Redesigning a minibinder against a DUF4145 protein

The target is a DUF4145 domain-containing protein from Chlorobaculum limnaeum.

Target sequence: MRKIYSQAISSYNCGLYEPCVIMCRKTLEAICVEFGIKKGDLKSRLVLLEKNGIIDQKLLSWSDELRMIGNDAAHDMCVLIEKSDAQDAIDFLDAILLYVFLLDKKFQDFKNRRISKNA

Starting binder sequence: SSALFRRVFLKMALKLKAYQNAGNNYNDADKSLDVIRDVFVKEIGEKRWKKFRKKFKKLHKIAYEEGGGDVTFLDMLEILHALLTETIAEMN

Backbone model:
């Protein structure tokens, strides 16, 4: 999850907005995996995140917007992905991440494994 | 505990996001600490700031090196989550 997120940010900083949005979608998929939701299409997996209380209905709506933007970019439907689209995708993703951390869910083993150990 | 953690974490994270949205990055640890210092002092207290800053700089250096010289918002969330959890647990 962290590596894919970093690739999205790096792509944005290099002016590569289509790759940024694709990597934001992949990060969203990785969030689903982090919470044990590994099967089904991304839309149904996001609904399960909401049903499990990981995100609320407002964040589910934003997650679905991010899914659709990332889907359009991946399909190369002659959709021009502008800087503002990539910024919106990052902002939606950052909001989801903040909400997950605020609820103190799932990332406990992550902090114990890498950041707190290697001081 | 849980209420204090959520209030402080949210305030710090929102300030860091606003800092990034203003065109800044998190690659300088001291500048990043400046963004969150007033929240820490007000909500937790100045007494514990020096220890928090020292630990923050250690974790930030790790994130900076592992990220190839680029510290992200996700890195900051992970650092804050770990350090605030520890600091608030020690306040008893």
């Amino acid at each position: 999850m962290r590596k894919i997120y970093s690739q999205a940010i790096s792509s944005y900083n290099c002016g590569l907005y289509e790759p940024c949005v694709i990597m934001c979608r992949k990060t969203l998929e990785a969030i689903c995996v982090e919470f044990g939701i590994k099967k089904g299409d991304l839309k149904s997996r996001l609904v399960l995140l909401e049903k499990n209380g990981i995100i609320d209905q407002k964040l589910l709506s934003w997650s679905d917007e991010l899914r659709m933007i990332g889907n359009d970019a991946a399909h190369d439907m002659c959709v021009l992905i502008e800087k503002s689209d990539a910024q919106d995708a990052i902002d939606f993703l950052d909001a989801i991440l903040l909400y997950v951390f605020l609820l103190d869910k799932k990332f406990q083993d992550f902090k114990n494994r890498r950041i707190s150990k290697n001081a | 505990s849980s209420a204090l953690f959520r209030r402080v974490f949210l305030k710090m994270a929102l300030k860091l996001k606003a800092y990034q949205n203003a065109g800044n990055n998190y690659n300088d640890a001291d500048k990043s600490l400046d963004v969150i210092r007033d929240v820490f002092v007000k909500e937790i207290g100045e007494k514990r700031w020096k220890k928090f800053r020292k630990k923050f700089k250690k974790l930030h250096k790790i994130a900076y090196e592992e990220g190839g010289g680029d510290v992200t918002f996700l890195d900051m969330l992970e650092i804050l989550h770990a350090l605030l959890t520890e600091t608030i647990a020690e306040m008893n």

All structures here were computed, and every statement about binding is a prediction drawn from a modeled interface, not a measurement.

The first design changed F9M in the binder's first helix and was predicted to improve binding. Phenylalanine had packed against target L98, F101 and L102, while methionine touched only F101 and L102. A flexible side chain may have settled more easily on this hydrophobic patch, though the contacts alone did not explain the gain. This design became the parent sequence.

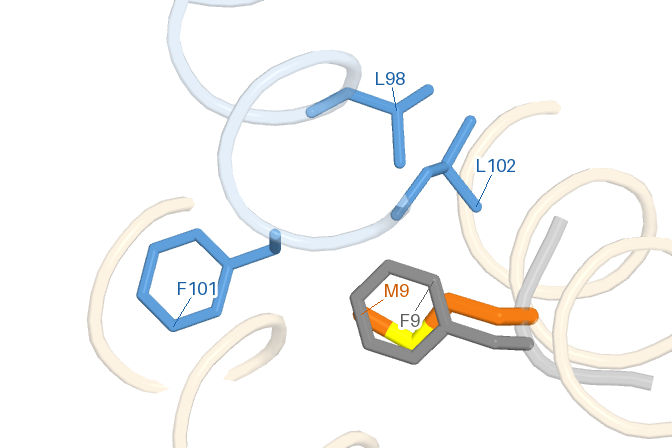
F9M beside target L98, F101 and L102, with the old side chain in gray, the new one in orange and target residues in blue. The close-ups each come from a single predicted structure, whose polar contacts are dashed; the description keeps to bonds found in a majority of the models.

L77Y, in the binder's fourth helix, was predicted to weaken binding severely. Leucine had rested against target L97, L98 and F101, and with tyrosine the binder could no longer be placed reliably. A larger ring with a polar hydroxyl was probably a poor match for this greasy surface.

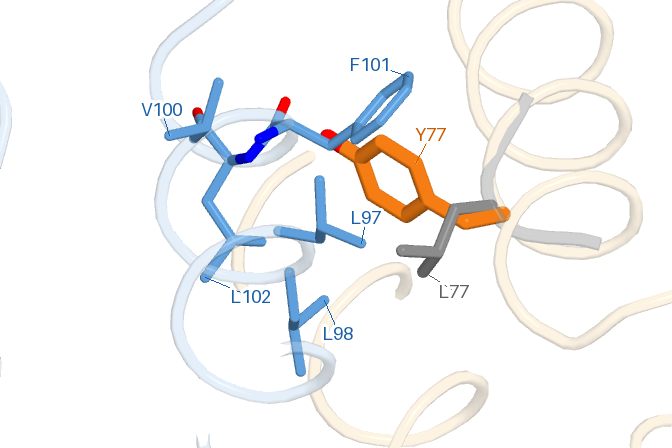
L77Y laid onto the parent's pose, near target L97, L98 and F101.

With H81D, one turn farther along, the design ranked about level with the parent sequence. Histidine had touched target F101 and hydrogen-bonded to target D104, whereas aspartate kept only the F101 contact. The hydrogen bond therefore seemed dispensable, but the parent's histidine stayed.

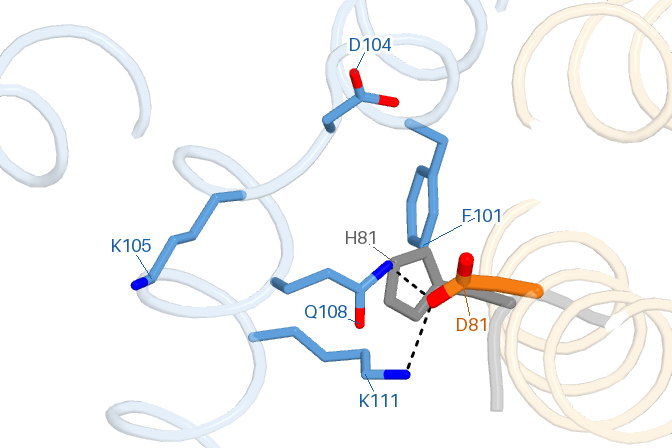
H81D with target F101, D104 and nearby residues.

Back in the first helix, K17M was predicted to destabilize the complex greatly. Lysine had formed salt bridges with target D91 and D94, and the methionine version gave no dependable model of the complex. Methionine has a similar reach but no charge, so it likely left those aspartates without a partner.

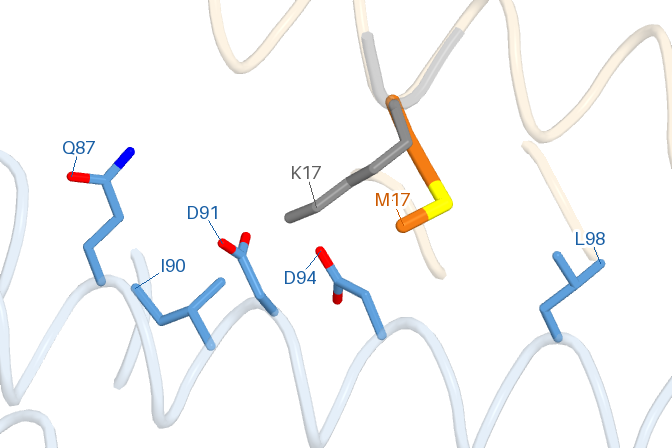
K17M near target D91 and D94.

The design carrying L74R ranked far lower. This fourth-helix leucine had nestled among target R2, Y5, L97 and F101, and arginine left the binder's position uncertain. The change would put a positive charge into a largely hydrophobic site beside the target's own R2, a plausible reason for the drop.

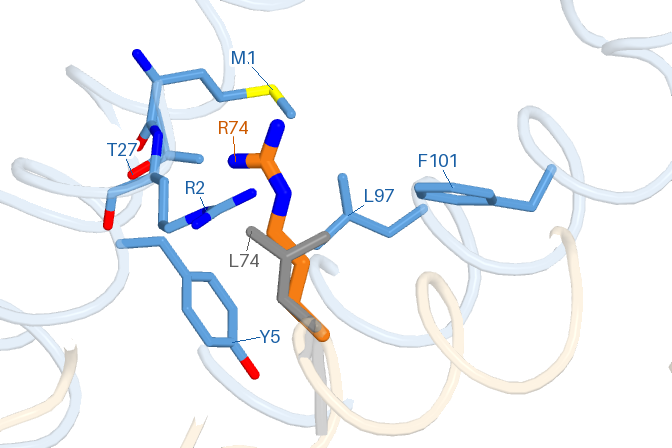
L74R laid onto the parent's pose, among target R2, Y5, L97 and F101.

A13V, in the first helix, was predicted to impair binding. Both alanine and valine touched target L98, while elsewhere binder H81 stopped packing against target D104. Since H81D had lost that contact at no clear cost, a likelier explanation was that branched valine crowded a tight spot or suited the helix less well.

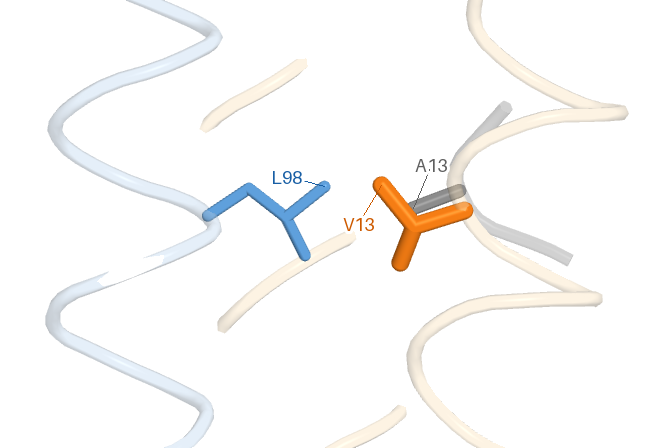
A13V next to target L98.

The F73A design was predicted to bind much more weakly. Phenylalanine, in the fourth helix, had lain against target D94, and with alanine no convincing arrangement of the complex emerged. Removing the ring may have left a gap at the interface or taken support from neighboring binder residues.

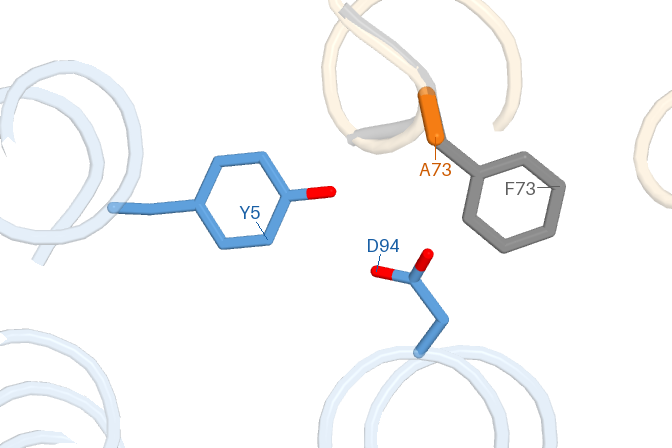
F73A laid onto the parent's pose, near target Y5 and D94.

L10K, in the first helix, was predicted to strengthen binding. Lysine packed against target L102 as leucine had in the parent sequence, and binder L14 gained a contact with target L98. Lysine's long carbon chain can cover a hydrophobic residue while its charged tip stays in water, which may have suited this spot. The change joined F9M in the parent sequence.

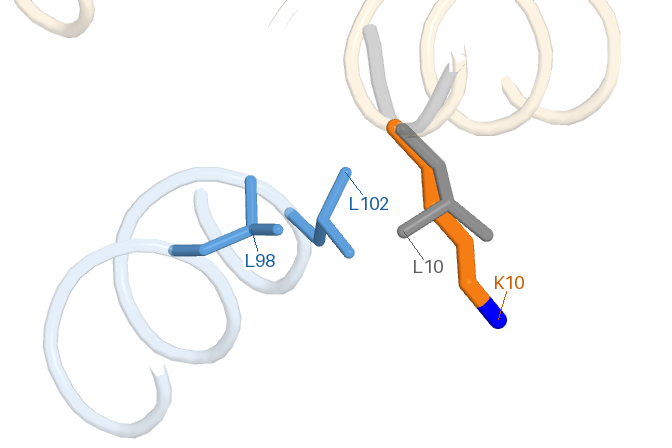
L10K alongside target L98 and L102.

The next design combined K17R with L77Q and ranked far below the parent. No trustworthy pose remained to replace the K17 salt bridges to target D91 and D94, or the L77 packing on target L97, L98 and F101. Arginine kept the positive charge, so polar glutamine was the more obvious suspect, but this design could not separate the two.

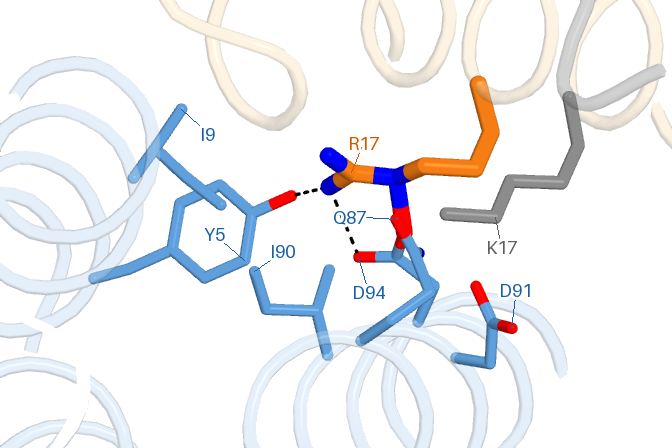
K17R near target D91 and D94.

Together, K17E and L74M were predicted to impair binding heavily. Again the model could not settle on a placement for the binder. Glutamate would face target D91 and D94 with a repelling charge, while methionine would keep the site by target Y5, L97 and F101 hydrophobic. The charge reversal looked more damaging, though neither change was tested alone.

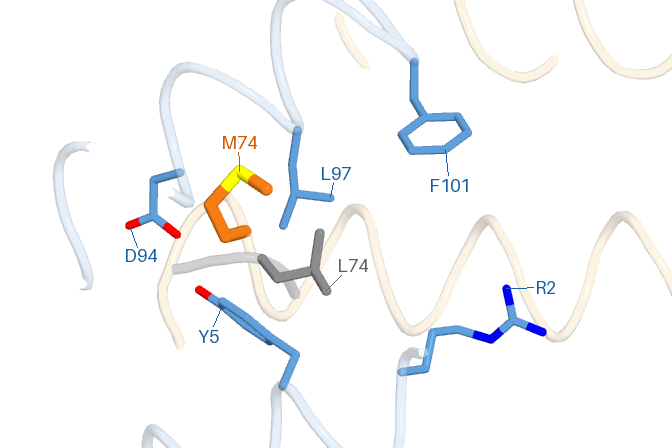
L74M among target R2, Y5, L97 and F101.

A design with S32V and D70L was predicted to bind more tightly. Position 32, in the binder's second helix, had no consistent contact with the target before or after. In the loop leading into the fourth helix, D70 had hydrogen-bonded to target N13, and leucine instead packed against target I9. Trading an exposed polar bond for hydrophobic packing could account for the gain, but S32V may also have contributed through the binder's fold. Both changes entered the parent sequence.

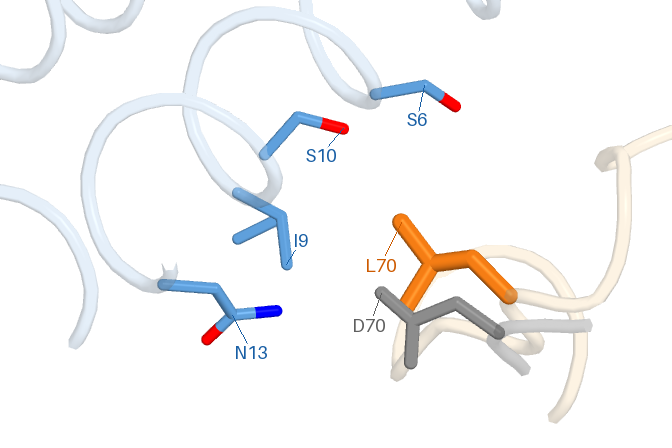
D70L near target I9 and N13.

Pairing M9F with T87V left predicted binding essentially unchanged. The restored phenylalanine regained target L98 alongside F101 and L102, and binder position 87, in the fourth helix, made no lasting target contact either way. Methionine's earlier advantage may have depended on the surrounding sequence, or T87V may have offset its loss. Neither change was kept.

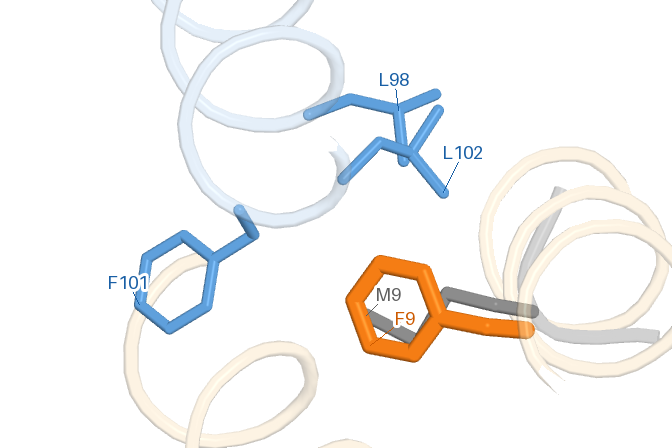
M9F beside target L98, F101 and L102.

F73V was predicted to weaken binding sharply. Valine still touched target D94, as phenylalanine had, so the contacts did not account for the loss. Taken with F73A, the result suggested that a hydrophobic side chain was not enough here without the size or flat shape of a ring.

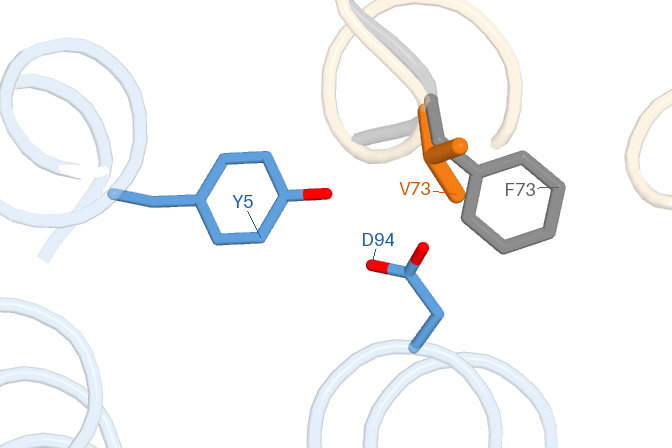
F73V near target Y5 and D94.

On its own, L77Q ranked far lower than the parent sequence. Glutamine kept contact with target L97 and F101, but exchanged leucine's packing on target L98 for a hydrogen bond to that residue's backbone. Binder L70 and T72 also picked up contacts with target S10 and S6, respectively. These additions apparently could not pay for burying a polar amide among hydrophobic side chains. L77Q may thus have been enough to explain the earlier drop with K17R, leaving arginine's own effect unknown.

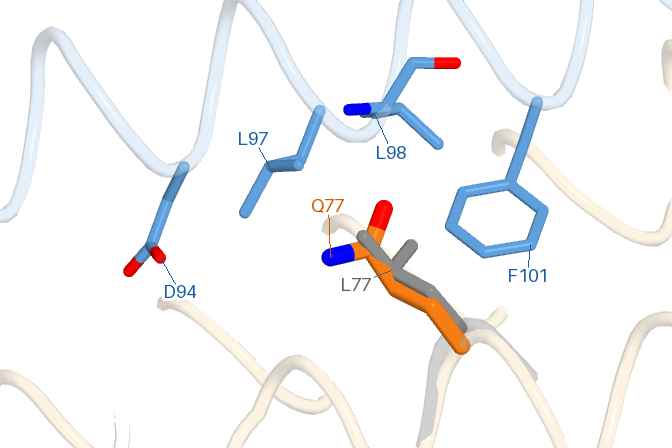
L77Q among target L97, L98 and F101.

F73Y made no appreciable difference to predicted binding. Tyrosine lay against target D94 just as phenylalanine did. Its tolerance, where alanine and valine had fared badly, supported the idea that the ring mattered and that there was room for a hydroxyl. The parent sequence kept phenylalanine.

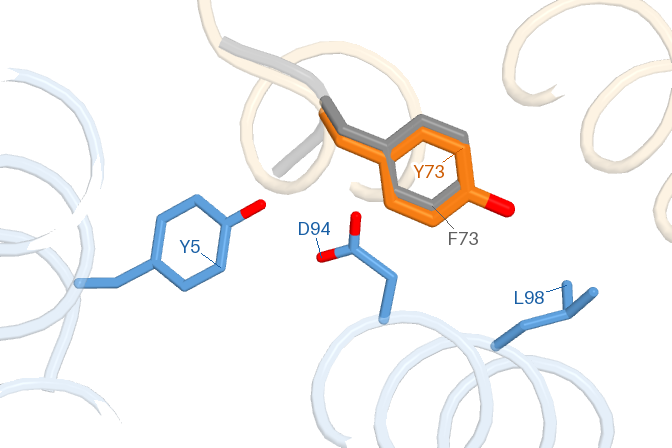
F73Y near target Y5, D94 and L98.

With E78Q, in the fourth helix, the ranking stayed about the same. Glutamine retained the packing on target F101 but lost the salt bridge to target R2. Meanwhile the backbone of binder A63 formed a hydrogen bond to R2, and binder L74 reached target M1. The salt bridge may have mattered little, or these contacts may have compensated. The change was not carried forward.

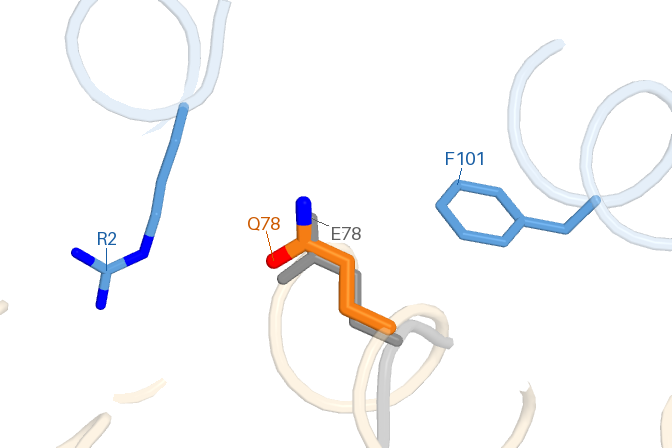
E78Q beside target R2 and F101.

The best design overall carried F9M, L10K, S32V and D70L. It ranked far higher than the starting binder, and its interface was modeled with confidence.

Final binder sequence: SSALFRRVMKKMALKLKAYQNAGNNYNDADKVLDVIRDVFVKEIGEKRWKKFRKKFKKLHKIAYEEGGGLVTFLDMLEILHALLTETIAEMN

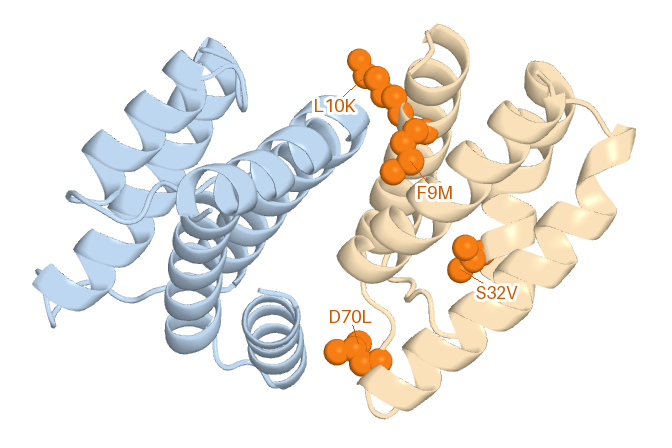
The final complex, with the target in pale blue, the binder in pale orange and the side chains that differ from the start as orange spheres.

For this target, the predictions favor a binder that covers the hydrophobic surface formed by target Y5, L97, L98, F101 and L102 and offers a positive charge to target D91 and D94. On the binder, that means leucine at 74 and 77, lysine at 17, an aromatic ring at 73 and a small residue such as alanine at 13. Around that core, they favor lysine at 10 and methionine at 9, although phenylalanine at 9 may serve in some sequences. Leucine at 70, against target I9, was favored in combination with valine at 32. The polar bonds from binder E78 and H81 each appeared optional.

The predictions argue against arginine at binder position 74, polar or oversized side chains at 77, shrinking the ring at 73, added bulk at 13 and losing the positive charge at 17.